The target is the competence protein TfoX from Bacteroidota, or possibly one domain of it.

Target sequence: MEELSKLPNIGKTLAEKLVLIGIENASQLRNTGTENVFIRLKTVDKDACINMLCAIEGAILGIRWHDLEKVRKEELKAFFRMTNIS

Starting nanobody, numbered sequentially along the chain: QVQLQESGGGLVQAGGSLRLSCTASGRTSILLTMGWFRQAPGKEREFVATVRLLFGTTDYADSVKGRFTISRDNAKNTVYLQMNSLKPEDTAVYYCAAGKRYSPSRPEYYNYWGQGTQVTVSS

Every structure and effect on binding described here comes from computation, not from experiment.

The nanobody's Pro104, in CDR3, only grazes target Glu75. What does P104S do?

Prediction: Computed binding goes down, so the starting design remains the incumbent, the best so far. The variant has no reliable pose. So faint a contact explains little, though proline may help shape the loop.

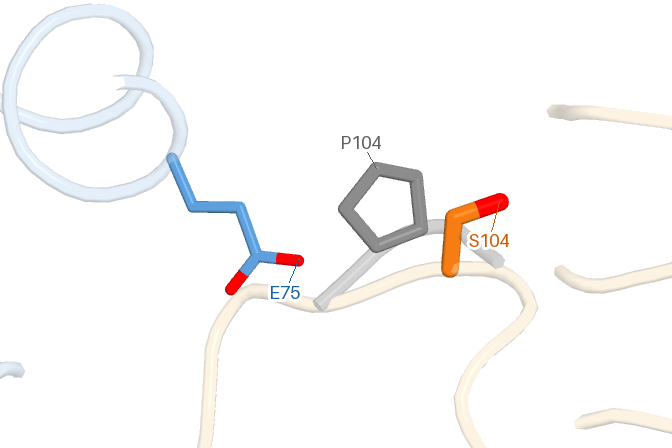
P104S beside target Glu75, with the old side chain gray, the new one orange and target residues blue. Each close-up shows one of several predicted models, with close polar atoms joined by dashes; the discussion ignores those that don't recur across predictions.

Arg101 in CDR3 forms a salt bridge with target Glu57 and lies near the like-charged target Arg72. How does R101H fare?

Prediction: It is predicted to weaken binding, and no dependable pose emerges. Histidine, shorter and mostly neutral, probably cannot replace the salt bridge.

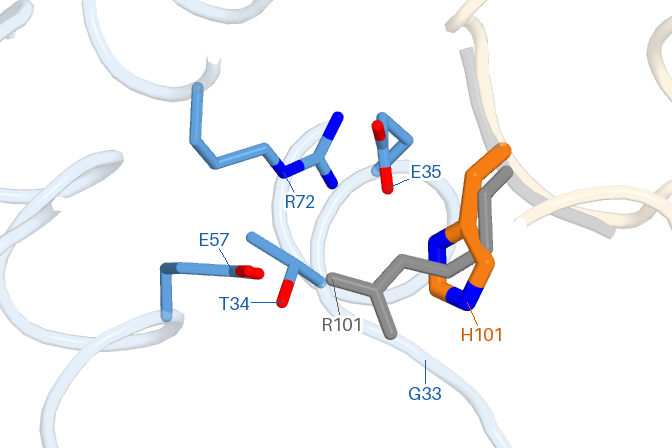
R101H overlaid on the incumbent's pose, near target Glu35, Glu57 and Arg72.

Ile30 in CDR1 brushes target Asn36, while in CDR3 Ser103 hydrogen-bonds to target Glu75 and Pro104 grazes it. What follows from I30L, S103T and P104S together?

Prediction: Computed binding goes up sharply, making this variant the incumbent. Leu30 packs against target Asn36 and forms a backbone hydrogen bond with it, while Thr103 and Ser104 keep their predecessors' contacts. The binder's Phe55 also gains target Phe79, and its Arg101 packs against target Glu35. Since P104S alone is predicted to be harmful, the gain probably comes from the other mutations or from the combination.

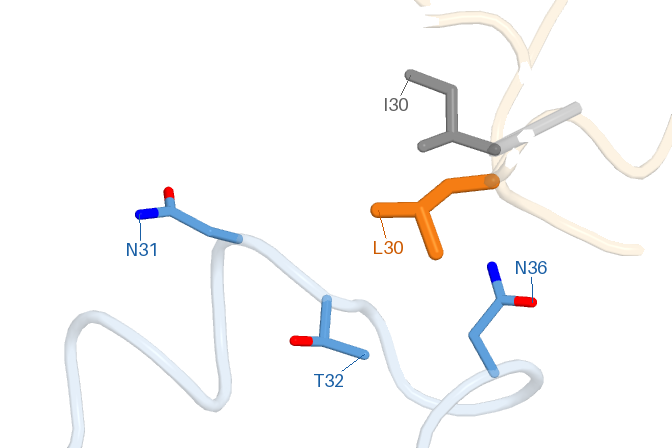
I30L with target Asn31, Thr32 and Asn36.

Arg106 in CDR3 makes a salt bridge with target Glu69. What is the effect of R106P?

Prediction: The mutation is predicted to be harmful. Pro106 holds no lasting contact, and the binder's Arg101 trades its salt bridges to target Glu35 and Glu57 for one to Glu75. Lost charge and a constrained backbone could both contribute.

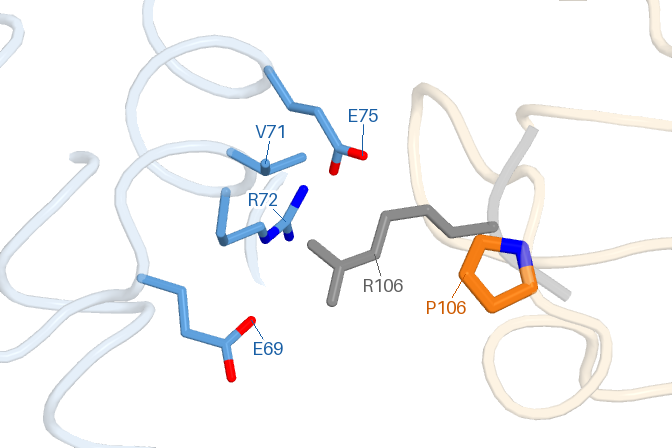
R106P with target Glu69, Val71, Arg72 and Glu75.

Phe55 in CDR2 rests on target Phe79 and Met82. In CDR3, Tyr102 packs against target Glu35, Ala78 and Phe79, with backbone hydrogen bonds to Glu35 and Arg72, and Tyr109 lies on target Arg72. What about F55W, Y102D and Y109D?

Prediction: Computed binding drops steeply, with no credible pose. Placing aspartate at 102, between an acid and a hydrophobic patch, is a plausible cause, but the three effects cannot be separated.

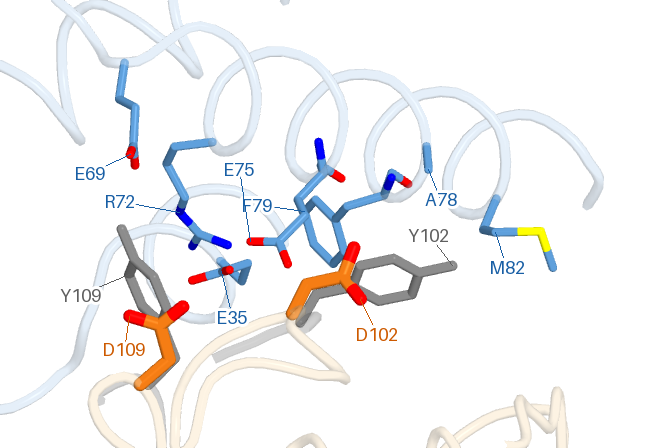
Y102D and Y109D overlaid on the incumbent's pose, near target Glu35, Arg72, Glu75 and Phe79.

Leu30 in CDR1 has both packing and a backbone hydrogen bond with target Asn36. How does L30T compare?

Prediction: Binding is predicted to weaken. The hydrogen bond survives but the packing goes, and the binder's Leu32 and Phe55 lose target Asn36 and Phe79, respectively. Threonine, short and beta-branched, probably fills this spot less well.

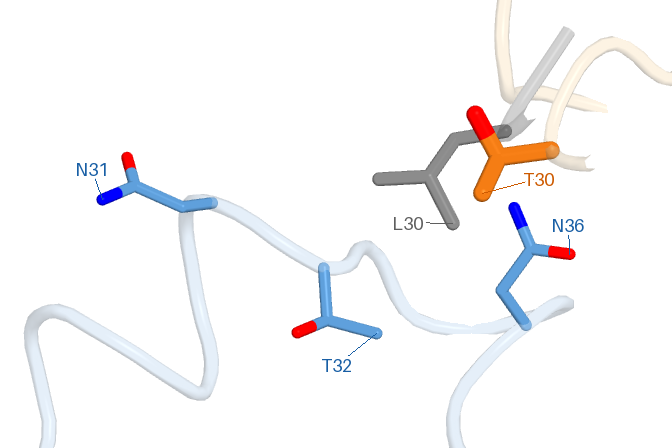
L30T with target Asn31, Thr32 and Asn36.

In CDR3, Thr103 hydrogen-bonds to target Glu75, Arg106 pairs with target Glu69, and Tyr109 leans on target Arg72. What do T103R, R106T and Y109E do jointly?

Prediction: They are predicted to be very harmful, and the pose becomes uncertain. Crowding at 103 or the loss of Arg106's charge might be responsible, though no mutation can be singled out.

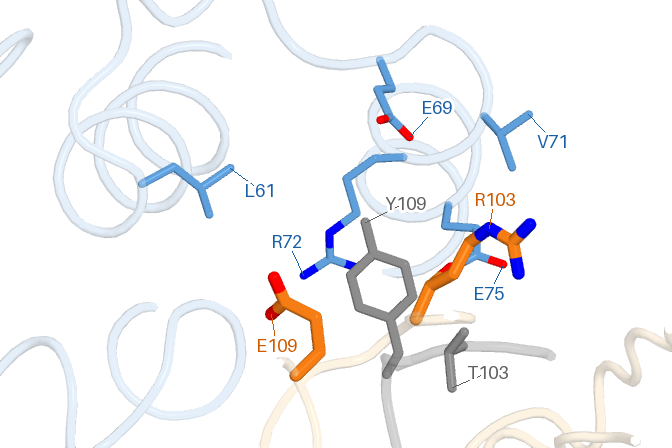
T103R and Y109E with target Glu69, Arg72 and Glu75.

What happens when L30M replaces the CDR1 leucine that sits against target Asn36?

Prediction: Computed binding goes down. Met30 keeps both interactions with target Asn36 and adds packing on Thr32, so the contacts do not explain the loss. Methionine's flexibility may carry a cost.

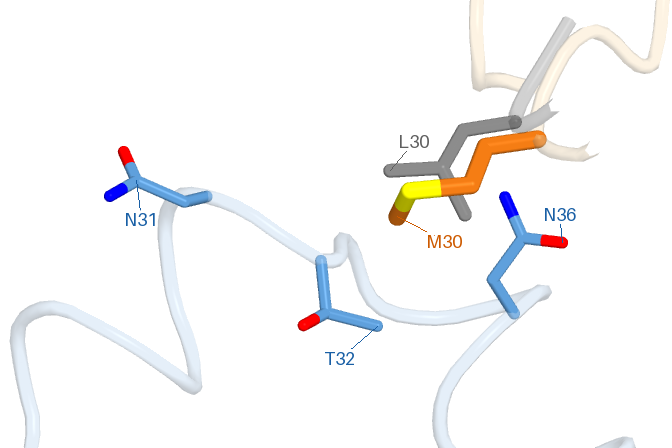
L30M with target Asn31, Thr32 and Asn36.

Leu32 in CDR1 packs against target Glu35 and Asn36, and Thr57 in CDR2 skims target Met82. Tyr102 in CDR3 covers target Glu35, Ala78 and Phe79, with backbone hydrogen bonds to Glu35 and Arg72. What comes of L32I, T57N and Y102F?

Prediction: The set is predicted to be harmless but no real help, so the incumbent stays. Ile32 keeps leucine's contacts, Asn57 and Phe102 both pack on target Met82, and the backbone bond to target Arg72 disappears. The tyrosine hydroxyl seems dispensable in this combination.

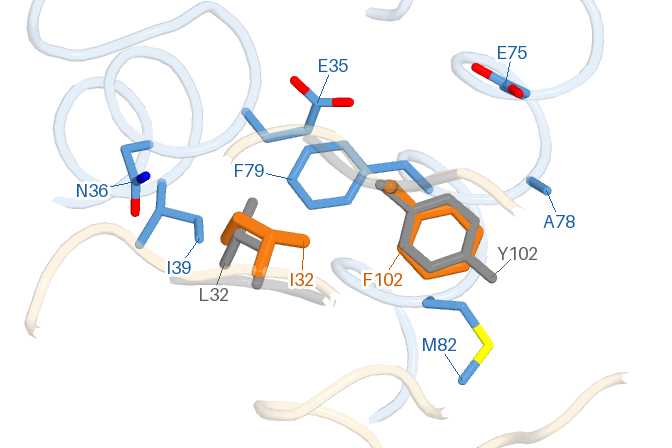
Y102F and L32I with target Glu35, Asn36, Ala78, Phe79 and Met82.

Thr57 in CDR2 has only that light contact with target Met82. What does T57N do alone?

Prediction: It is predicted to strengthen binding and joins the incumbent. Asn57 still just skims target Met82, but the binder's Tyr102 now packs there, suggesting an indirect benefit. In the previous variant, L32I, Y102F or both may have offset it.

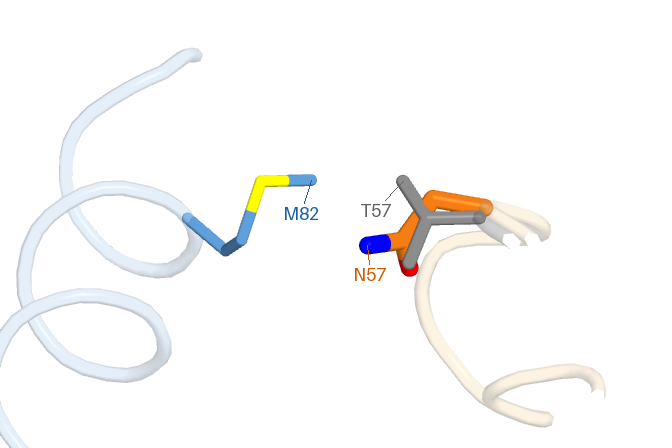
T57N beside target Met82.

Leu32 in CDR1 contacts target Glu35 and Asn36. In CDR3, Arg101 forms salt bridges with target Glu35 and Glu57, and Tyr109 rests on target Arg72. How do L32I, R101L and Y109G fare?

Prediction: Computed binding falls a long way, leaving no trustworthy pose. Losing Arg101's salt bridges is a likely contributor, consistent with R101H, though the other mutations may share the blame.

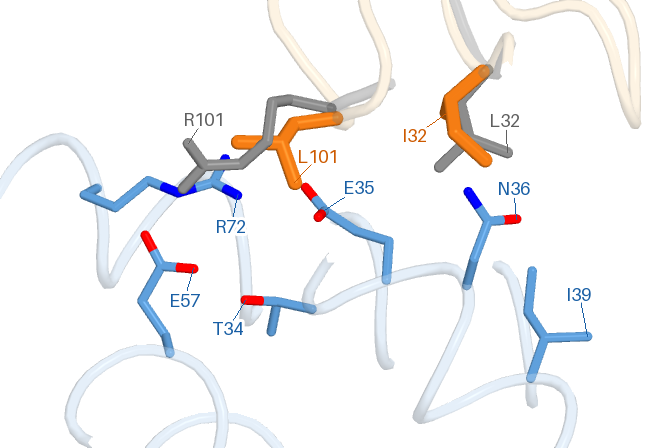
R101L and L32I overlaid on the incumbent's pose, near target Glu35, Asn36 and Glu57.

Tyr109 in CDR3 packs against target Arg72. What is the effect of Y109E by itself?

Prediction: The mutation is predicted to be helpful and is carried forward. Glu109 sits near the like-charged target Glu75, and the binder's Arg101 takes over packing on Arg72. Salt bridges to target Glu35 and Glu69 and a backbone bond to Arg72 are lost, so the contacts do not account for the gain. The earlier loss with T103R and R106T probably depended on those partners.

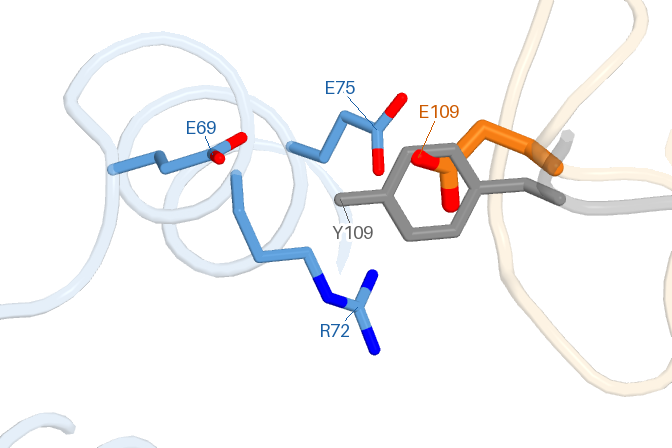
Y109E with target Glu69, Arg72 and Glu75.

Leu30 in CDR1 now packs on target Thr32 as well as Asn36, where its backbone bond persists. What does L30F bring?

Prediction: Weaker binding is predicted. Phe30 retains target Thr32 and the hydrogen bond but stops packing on Asn36. With threonine and methionine also falling short, leucine's particular shape seems to matter more than bulk.

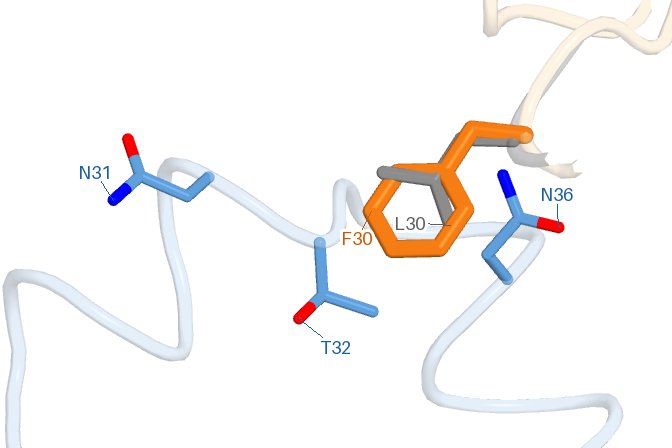
L30F with target Asn31, Thr32 and Asn36.

Tyr102 in CDR3 spans target Glu35, Ala78, Phe79 and Met82, with a backbone hydrogen bond to Glu35. What about Y102H?

Prediction: Computed binding goes down heavily, and no reliable pose is found. The smaller, more polar ring probably suits this largely hydrophobic patch poorly.

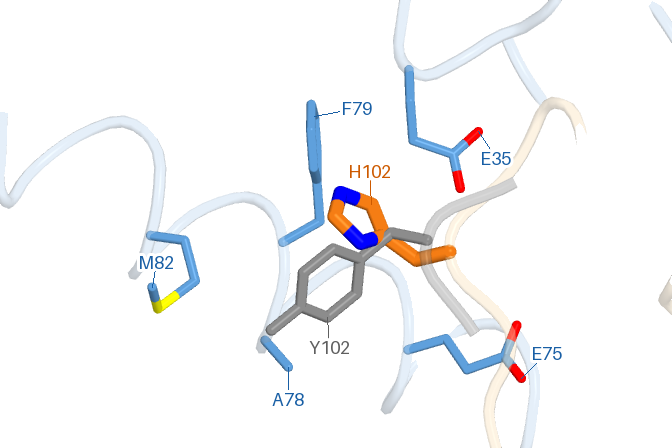
Y102H overlaid on the incumbent's pose, near target Glu35, Ala78, Phe79 and Met82.

Phe55 in CDR2 lies across target Phe79, Met82 and Thr83. How does F55H compare?

Prediction: It is predicted to be harmful. His55 holds only target Met82, suggesting that a larger, less polar ring covers this surface better.

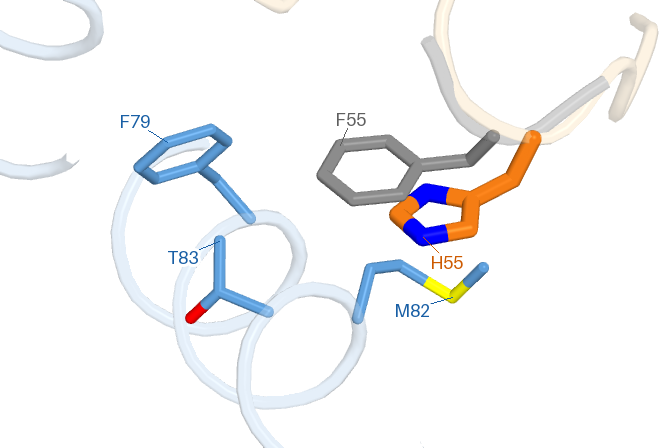
F55H with target Phe79, Met82 and Thr83.

What does Y102R do to the CDR3 tyrosine's hold on target Glu35, Ala78, Phe79 and Met82?

Prediction: It is predicted to weaken binding greatly, with no convincing pose. Although arginine could in principle pair with target Glu35, it likely cannot match an aromatic ring on the nonpolar residues.

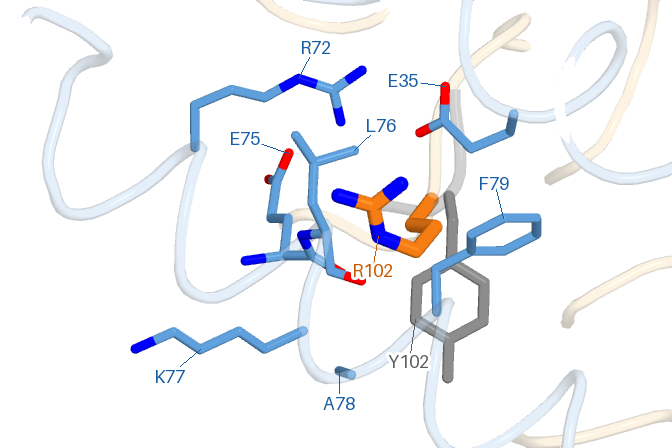
Y102R overlaid on the incumbent's pose, near target Glu35, Glu75, Ala78 and Phe79.

Thr103 in CDR3 hydrogen-bonds to target Glu75. What follows from T103E?

Prediction: Computed binding plunges, and the pose is no longer dependable. A small hydrogen-bond donor gives way to a longer acid, which target Glu75 probably repels.

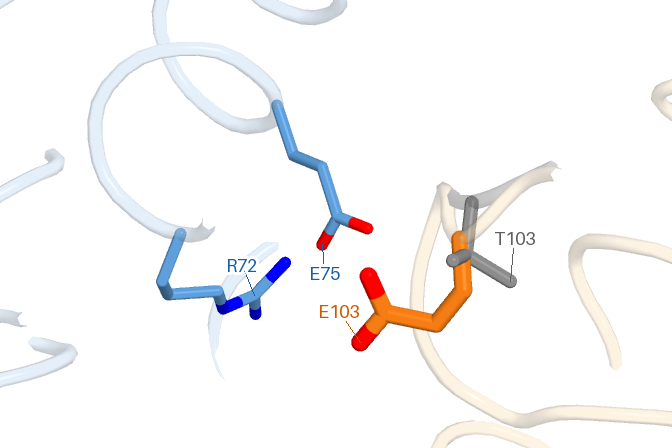
T103E overlaid on the incumbent's pose, near target Arg72 and Glu75.

How does F55D fare where the CDR2 phenylalanine meets target Phe79, Met82 and Thr83?

Prediction: Computed binding goes down. Asp55 keeps only target Met82, which the binder's Leu54 now also touches, while its Leu30 and Leu32 lose target Thr32 and Asn36, respectively. As with histidine, reduced hydrophobic coverage is the likely reason.

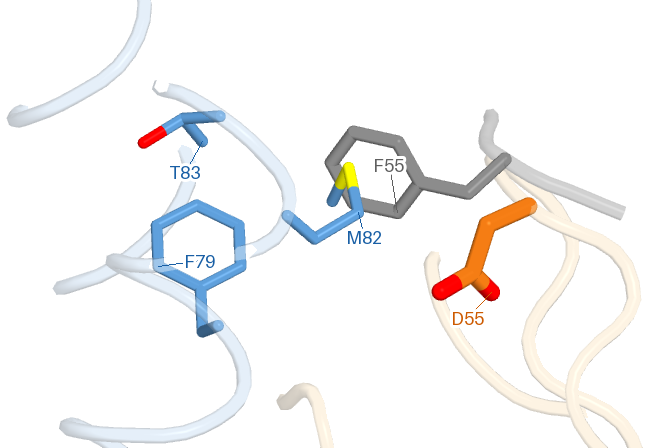
F55D with target Phe79, Met82 and Thr83.

In CDR1, Leu30 contacts target Thr32 and Asn36, and Leu32 contacts target Glu35 and Asn36. Lys100 in CDR3 hydrogen-bonds to the backbone of target Asn31. What do L30Y, L32Y and K100L do together?

Prediction: They are predicted to be very harmful, and no credible pose remains. Two tyrosines may crowd the site, and leucine's side chain cannot donate lysine's hydrogen bond, but the effects are not separable.

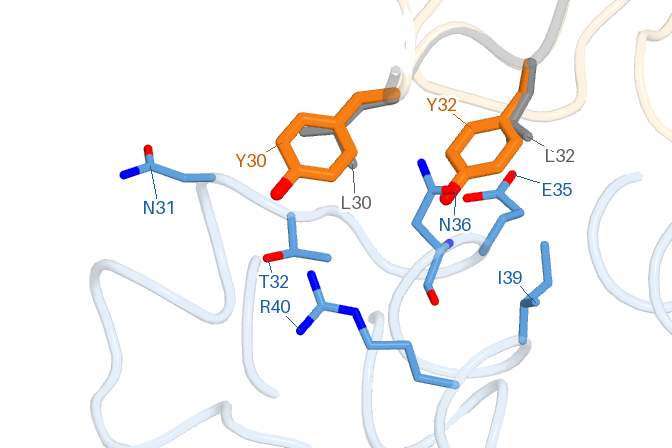
L30Y and L32Y overlaid on the incumbent's pose, near target Asn31, Thr32, Glu35 and Asn36.

The best design overall carries I30L, T57N, S103T, P104S and Y109E. It has a confidently modelled interface and is predicted to bind far better than the starting nanobody.

Final sequence: QVQLQESGGGLVQAGGSLRLSCTASGRTSLLLTMGWFRQAPGKEREFVATVRLLFGNTDYADSVKGRFTISRDNAKNTVYLQMNSLKPEDTAVYYCAAGKRYTSSRPEEYNYWGQGTQVTVSS

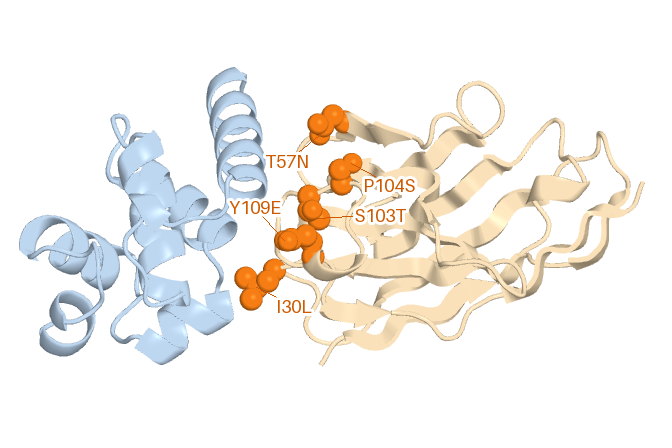
The final complex, with the target pale blue, the binder pale orange and side chains that differ from the start as orange spheres.

Against this target, the predictions favor hydrophobic aromatic rings at binder positions 55 and 102, which between them cover the target's helical patch of Ala78, Phe79, Met82 and Thr83. Leucines at 30 and 32 suit target Thr32, Glu35 and Asn36. For the target's acids, they favor Arg101 facing Glu57, with Arg106 and a small hydroxyl side chain at 103 facing Glu75. Lys100 bonds to the backbone of target Asn31 but is never varied alone. Asn57 and Glu109 are each predicted to help, perhaps indirectly.

The predictions argue against histidine or charged residues at 55 and 102, glutamate at 103, removing the arginines at 101 and 106, and threonine, methionine or phenylalanine in place of Leu30.